This site on phosphoribosyl-ATP pyrophosphatase from Methyloceanibacter posed a problem of mixed chemistry: an antibody Fv had to cover a hydrophobic patch on a largely helical surface while accommodating a cluster of carboxylates and a run of lysines. All structures and outcomes described here were computed, and none was checked by experiment.

Target sequence: MSKNALDRLAATIRERRTEAADKSYTRQLLDDPIKSAKKVGEEGVEVAIAATAQDRNALLQESADLLYHFLVLLESRNIALDEVCEVLEQRMGTSGLARDKGPAG

Starting Fv: VH: QVQLVQSGAEVKKPGSSVKVSCKASGGTLNVFFVSWVRQAPGQGLEYLGEVVALIDITNYNKKFKGRVTITADKSTSTAYMELSSLRSEDTAVYYCARRQPKGNRGSSGIDYWGQGTMVTVSS VL: DVVMTQSPLSLPVTLGQPASISCRSSQSLVDYNGDSLLNWFQQRPGQSPRRLIYKGSYRASGVPDRFSGSGSGTDFTLKISRVEAEDVGVYYCMQSLQRPLTFGQGTKLEIK

Modelled complex:
Amino acid sequence: MSKNALDRLAATIRERRTEAADKSYTRQLLDDPIKSAKKVGEEGVEVAIAATAQDRNALLQESADLLYHFLVLLESRNIALDEVCEVLEQRMGTSGLARDKGPAG
Amino acid sequence: QVQLVQSGAEVKKPGSSVKVSCKASGGTLNVFFVSWVRQAPGQGLEYLGEVVALIDITNYNKKFKGRVTITADKSTSTAYMELSSLRSEDTAVYYCARRQPKGNRGSSGIDYWGQGTMVTVSS
Amino acid sequence: DVVMTQSPLSLPVTLGQPASISCRSSQSLVDYNGDSLLNWFQQRPGQSPRRLIYKGSYRASGVPDRFSGSGSGTDFTLKISRVEAEDVGVYYCMQSLQRPLTFGQGTKLEIK
């Protein structure tokens, strides 16, 4: 379910390339990879504040904001989410920190 | 009620540095952004940068990169802005301002301003 | 950087009459959550700025209800329904969507 939401969000962000720039925050970010990168940093700060000084709902909301901006950054640089997932899969297979993947439940 | 109290006016020579303090009373700055904004005489408002004391993270306006240093002391709820290599065009009132984070329905906007610190740069 | 443009820059108004100040941004100020991250401040003569409106239309605590904000995207308006003597000063819009935070040039409101 949650992985499926990220894939759907990535697809939605890609589709928003055709939206009018004066009406679409996503389009504005897609047109400006440097601004998108800065927003990822800024949302990271919001997550850190929420985690250390705010409540669970604030952390959930800011985490969603960070994930959205991260996906926009990837799309602005023509990187598919699956490419990042492949890097993570390789690390899980070669790292002592890898999670036990067990049979899908 | 939160008040932001800044250090007093300064007269400086070109090439020197100035450090302005901003202390909260009646509340804390630690979980907020402390933004620094200046206003040259008869002019508008200009953002210099900001800090979040709780996690010691800063952001600077690129225009001032290399000349501005913003720091904070969590234990005293005090933020500092230092501007180096002063020029006559740096003559301005320098404000600290408390900016809300987005979480918990925060506005991402400024809710309190300090009284301002006049910095005059003259030969 | 996001450019914020105010008009008019000078606004003479008769006491008791309405006033309207326009602010336009070079980019949409609507974030992913649908919030317009546009703020209005009042700076009375000799004083620091004070917050009037946040998120385009929400009045800050302690601000009289004769002040209202409207608009979204790139075009925003601050209205004063009946100007009073204490409303004299300079009004600034500011976007808080991205850094650097940027302000309009200011609108000086004066009583005729």

Binder residues are marked HC (heavy chain) or LC (light chain), and unmarked residues are the target's. Numbering runs sequentially along each chain, with no antibody scheme.

At the start, HC F33, V52, I55, I57 and P101 covered the patch formed by target V45, A48 and I49. HC K102 reached the carboxylates of E43, E62 and D65, LC R99 paired with E42, and LC L97 rested on Y25.

## Round 1: HC 52

With HC V52S in the binder, predicted affinity fell. This CDR-H2 valine had rested against I49, and the serine variant could not be placed reliably on the target. A small hydroxyl side chain was probably poor cover for an isoleucine, and valine stayed.

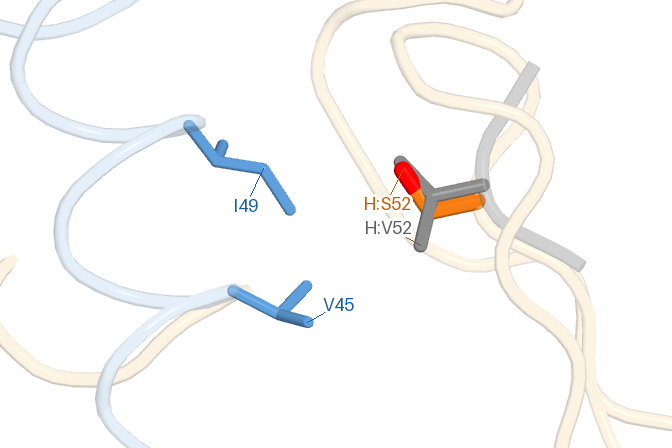
HC V52S beside target V45 and I49, with the old side chain gray, the new one orange and target residues blue. These views use one predicted model apiece and draw its polar contacts as dashes; the text follows the consensus of the predictions, so the two can differ.

## Round 2: HC 57 and LC 32

The variant with HC I57Y and LC Y32W was predicted to bind more tightly than the parent sequence. HC Y57 lay against V45, as the isoleucine had. In CDR-L1, tryptophan gave up L9, kept Y68 and hydrogen-bonded to D65. An indole offers both an aromatic face and an NH donor, which plausibly suited these neighbors, though either change could have supplied the gain. Both were carried forward.

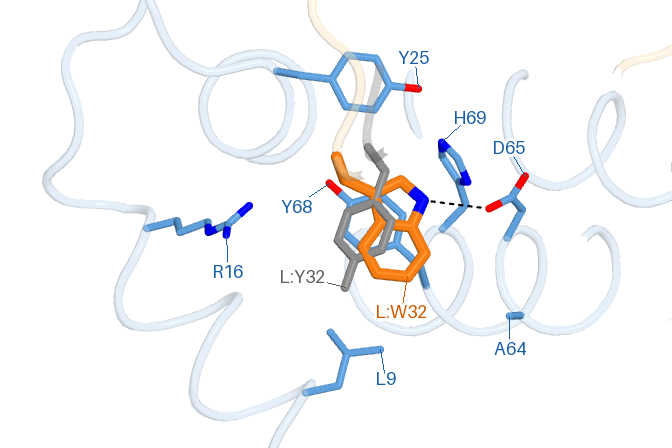
LC Y32W among target L9, Y25, D65 and Y68.

## Round 3: HC 104 and 105

HC N104G with HC R105G made computed binding little different. The CDR-H3 asparagine had hydrogen-bonded to D55, N57 and the A58 backbone, whereas glycine only grazed Q54. HC 105 lost a marginal contact with Q61. Those hydrogen bonds may have been worth little more than bonds to water. Neither change was kept.

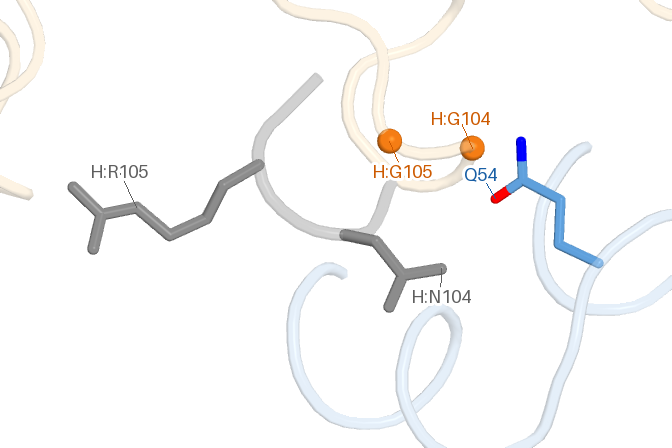
HC N104G and HC R105G near target Q54, with the old binder laid onto the new pose.

## Round 4: HC 103 and 104

Incorporating HC G103A and HC N104S left predicted affinity about level. Alanine retained the backbone hydrogen bond to E62 and added packing against A58 and E62, while serine exchanged the asparagine's network for a brush with Q54. The effects may have cancelled, or both may have been small. The parent sequence stood.

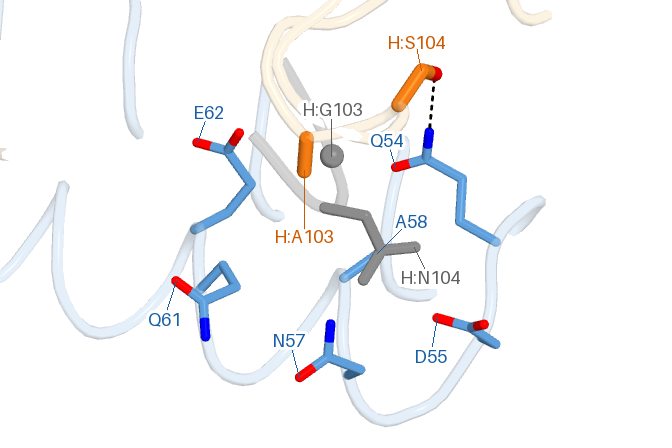
HC G103A and HC N104S with target Q54, D55, N57, A58 and E62.

## Round 5: HC 101 and 102

When the binder carried HC P101Y and HC K102N, its modelled affinity dropped. Proline had covered I49, and lysine had formed salt bridges in the acidic cluster. No dependable bound structure emerged for the variant. Removing the positive charge was a likely cause, but replacing proline could also have reshaped CDR-H3. Both changes were discarded.

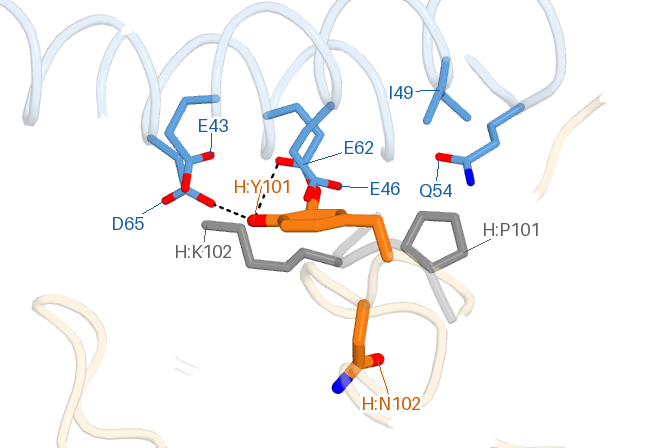
HC P101Y and HC K102N with target E43, E46, I49, E62 and D65.

## Round 6: HC 33 and LC 98

Taken together, HC F33Y and LC Q98D gave tighter predicted binding than the parent sequence. The CDR-H1 ring still lay across V45, E46 and I49, now with a hydrogen bond to E46. In CDR-L3, glutamine had simply leaned on K35, whereas aspartate formed salt bridges with K35 and K39. Each change gave charged target residues a partner, so the credit could not be divided. Both were kept.

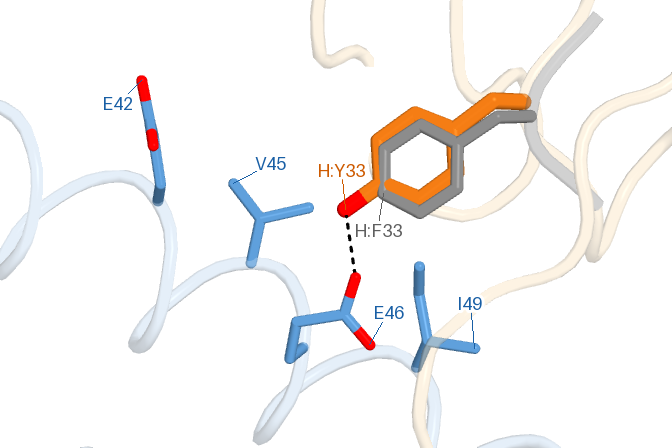
HC F33Y with target E42, V45, E46 and I49.

## Round 7: HC 31 and LC 32

HC V31P with LC W32Y made no real difference to modelled binding. Proline kept the CDR-H1 contact with A53 and added I49. Tyrosine returned to L9 and Y68 without the D65 hydrogen bond, and LC D98 came close to the like charge of E42. The added packing may have offset these costs. Neither change was adopted.

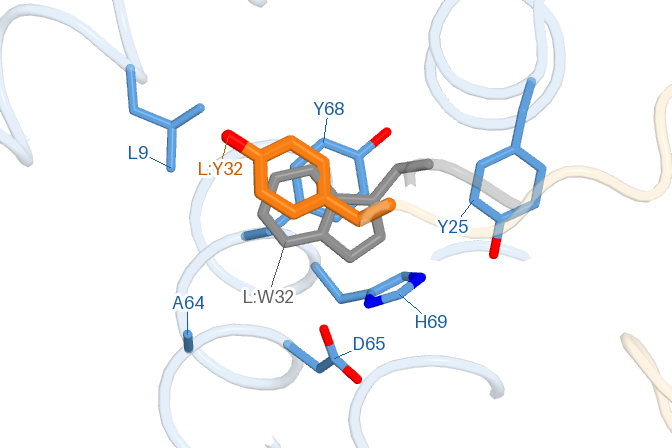
LC W32Y among target L9, Y25, D65 and Y68.

## Round 8: HC 31 and 55

Introducing HC V31Y and HC I55E did not appreciably alter predicted affinity. Tyrosine met A53 as valine had, while glutamate kept V45 but released A48. HC L54 picked up A48 and I49, and LC Q27 hydrogen-bonded to Q28. Meanwhile HC Y33 and HC V52 left I49, and HC K102 lost its packing on E46. This looked like an even exchange, and the parent sequence remained.

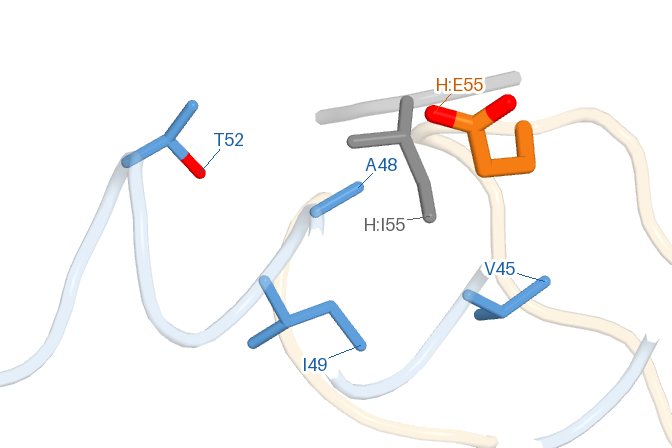
HC I55E with target V45, A48, I49 and T52.

## Round 9: HC 33 and LC 32

With HC Y33L and LC W32V in place, computed affinity fell. Leucine scarcely reached E46, where tyrosine had hydrogen-bonded and spanned the patch. Valine contacted Y25, Y68 and H69, but both LC 32 and LC N33 lost their hydrogen bonds to D65. A new contact between HC L54 and T52 apparently could not compensate for shrinking two aromatics. The pair was dropped.

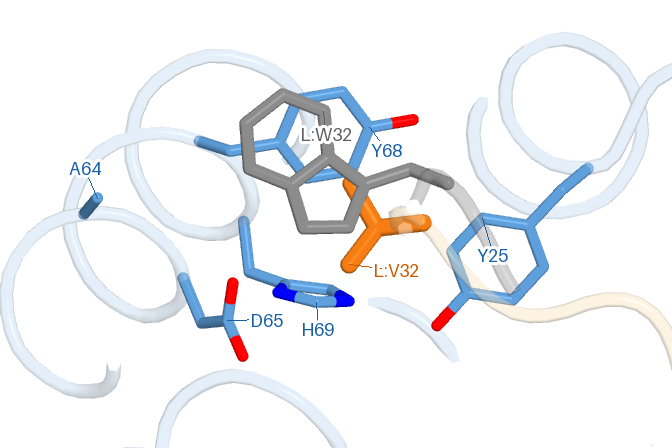
LC W32V with target Y25, D65, Y68 and H69.

## Round 10: HC 103

Taken alone, the HC G103A variant was expected to bind about as tightly as the parent sequence. The hydrogen bond to E62 survived, as a backbone interaction readily can, while HC N104 lost its bond to D55 and its packing on A58. The methyl group seemed merely tolerated, and glycine stayed.

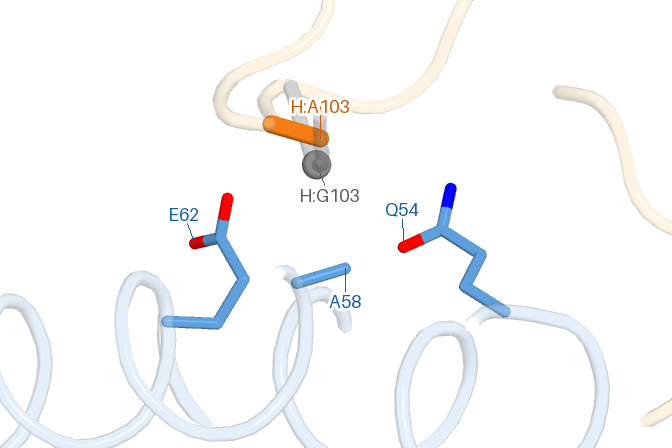
HC G103A near target Q54, A58 and E62.

## Round 11: HC 109

HC G109S left predicted binding essentially the same. Neither residue made a lasting target contact from this part of CDR-H3, so the hydroxyl presumably had nothing to offer the interface. It was not retained.

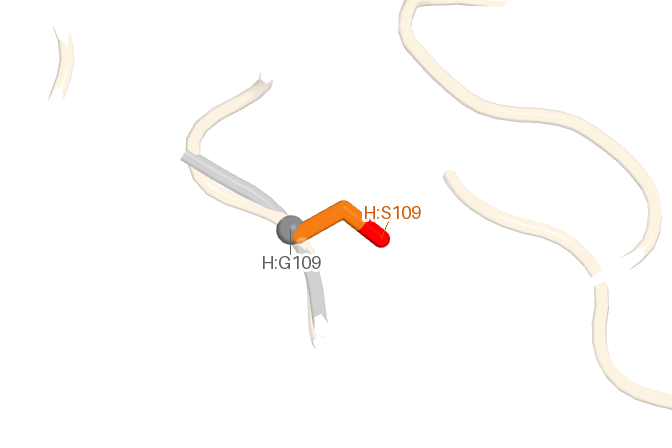
HC G109S, with no target residue close enough to be drawn.

## Round 12: HC 102 and LC 99

Incorporating HC K102I and LC R99A reduced modelled affinity. Isoleucine preserved the backbone hydrogen bond to E46 but forfeited the salt bridges to E43, E62 and D65. Alanine lost the E42 salt bridge and only skimmed K38, and a bond from LC Q27 to K35 also disappeared. Leaving carboxylates without counter-charges was the probable cost, although neither change was tested separately. Both basic residues stayed.

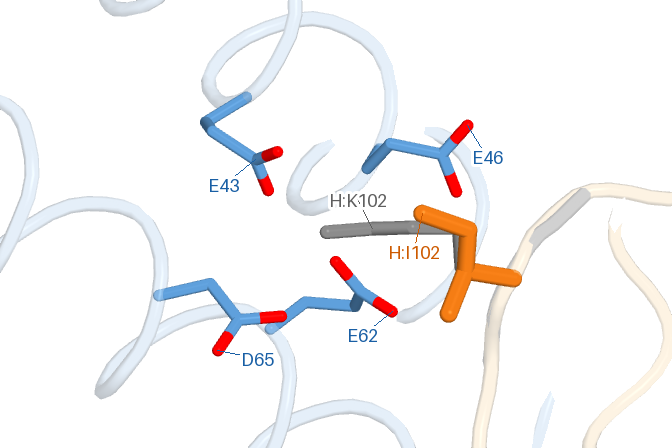
HC K102I facing target E43, E46, E62 and D65.

## Round 13: LC 30

When the binder carried LC V30W, its predicted affinity held roughly steady. Valine had just grazed Y25, and the much larger indole only grazed K23 and Y25, while LC D98 again approached E42. Bulk at this edge of CDR-L1 apparently found little to bury, and the change was set aside.

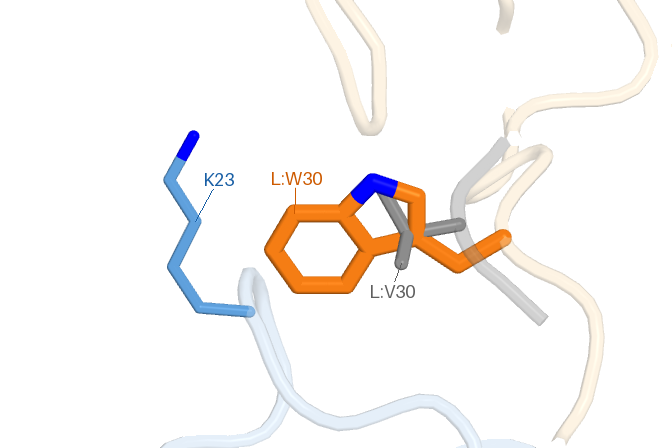
LC V30W near target K23.

## Round 14: LC 28

On its own, LC S28T was predicted to bind the target more tightly than the parent sequence. Serine had made only glancing contact with D22 and Q28, whereas threonine settled against Y25. Its extra methyl group probably gave the ring a small nonpolar surface to rest on. This CDR-L1 change was carried forward.

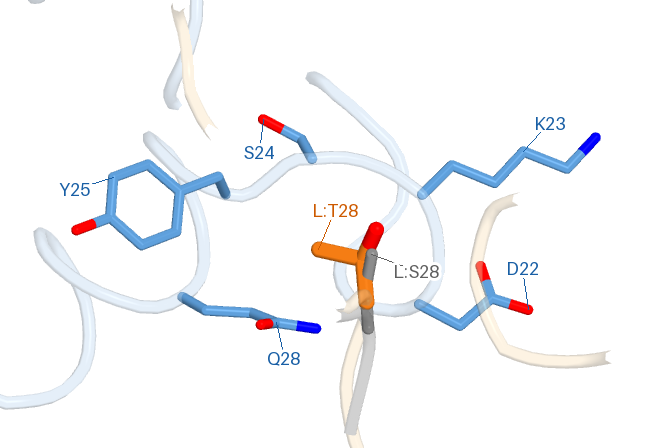
LC S28T with target D22, Y25 and Q28.

## Round 15: HC 105 and LC 32

HC R105P with LC W32Y made computed binding weaker. Tyrosine contacted Y25 and Y68 but lacked the D65 hydrogen bond. HC 105 had no stable contact before or after, yet HC N104 traded its bonds to D55, N57 and A58 for one to Q54. Since the same reversion was tolerated with a different partner in round 7, proline may have contributed by constraining CDR-H3. Neither change was kept.

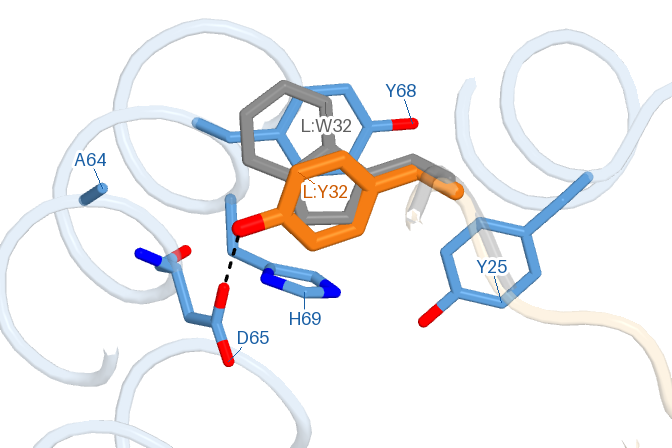
LC W32Y with target Y25, D65 and Y68.

## Round 16: HC 103

Adding HC G103A to the updated parent sequence scarcely altered expected affinity. Here glycine only brushed its target neighbors, while alanine nestled against A58 and E62 and made the backbone bond to E62. HC N104 lost its bonds to D55 and N57, perhaps balancing that gain. Glycine again stayed.

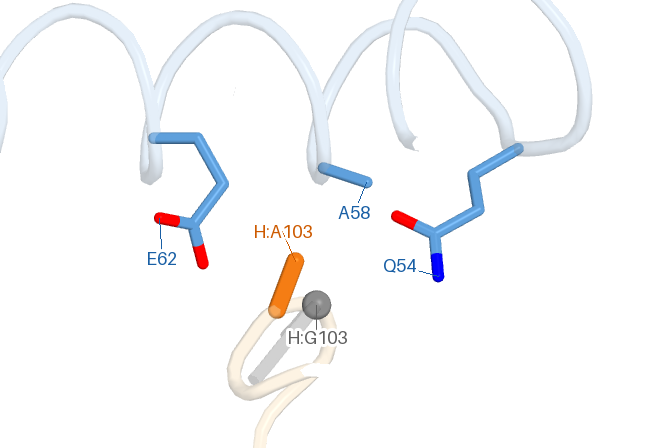
HC G103A beside target Q54, A58 and E62.

## Round 17: HC 55 and LC 33

With HC I55V and LC N33I in the binder, predicted affinity rose. The shorter valine kept A48 but left V45, and isoleucine gave up the asparagine's hydrogen bond to D65 without finding a steady contact. These losses did not explain the improvement, nor show which change produced it. Both were carried forward.

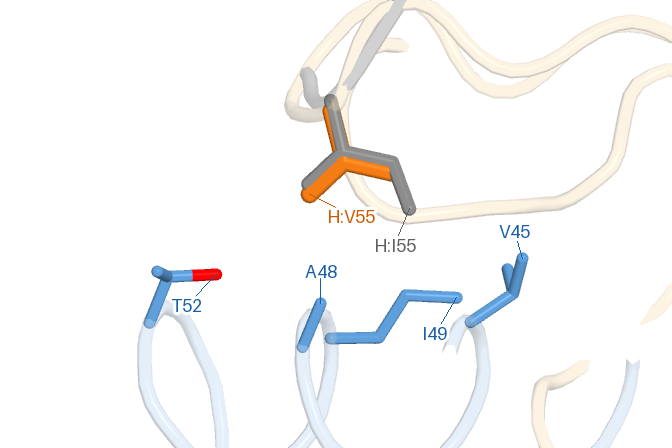
HC I55V with target V45, A48, I49 and T52.

## Round 18: LC 37

Taken alone, LC L37W gave tighter modelled binding than the parent sequence. Neither side chain held a target contact from this CDR-L1 position, but HC R105 gained a salt bridge to D65. The larger ring may have acted indirectly, by repositioning CDR-H3. The change was kept.

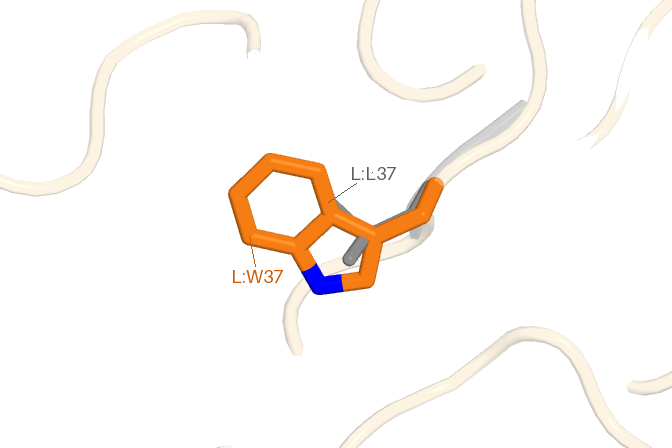
LC L37W, with no target residue near enough to be drawn.

## What this target wants from a binder

The round 18 design was the best overall, with far better predicted binding than the starting Fv and a confidently modelled interface. It carried HC F33Y, I55V and I57Y, together with LC S28T, Y32W, N33I, L37W and Q98D.

Final Fv: VH: QVQLVQSGAEVKKPGSSVKVSCKASGGTLNVFYVSWVRQAPGQGLEYLGEVVALVDYTNYNKKFKGRVTITADKSTSTAYMELSSLRSEDTAVYYCARRQPKGNRGSSGIDYWGQGTMVTVSS VL: DVVMTQSPLSLPVTLGQPASISCRSSQTLVDWIGDSWLNWFQQRPGQSPRRLIYKGSYRASGVPDRFSGSGSGTDFTLKISRVEAEDVGVYYCMQSLDRPLTFGQGTKLEIK

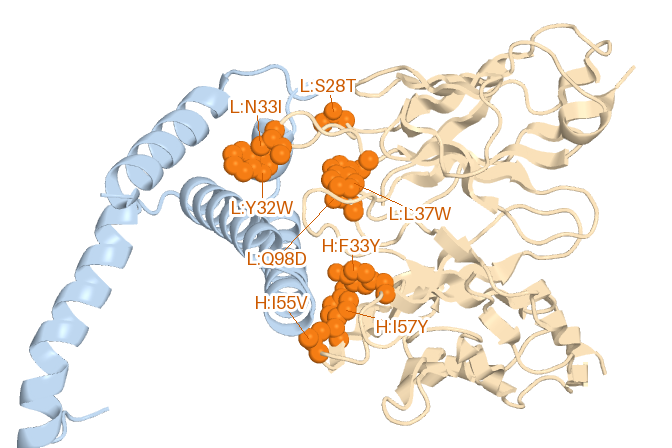
The whole final complex, with the target pale blue, the binder pale orange and side chains that differ from the start as orange spheres.

The predictions favored nonpolar cover for target V45, A48 and I49, supplied by HC V52, V55, Y57 and P101. They also favored complementary charges: HC K102 among E43, E62 and D65, LC R99 against E42, and LC D98 beside K35 and K39. Where nonpolar surface met a carboxylate, the better designs used aromatics that could donate a hydrogen bond, HC Y33 to E46 and LC W32 to D65. Much of this evidence came from paired changes. The gains traceable to single residues were LC T28, a small branched side chain against Y25, and LC W37, a large aromatic that made no steady contact itself.

The predictions argued against serine at HC 52, and against variants that removed the charge at HC 102 or shrank both HC Y33 and LC W32 to aliphatic residues. They gave no reward for extra bulk at LC 30 or small additions at HC 103 and HC 109. Nor was every hydrogen bond needed: those of HC N104 and LC N33 could each be absent from a design whose predicted binding held or improved.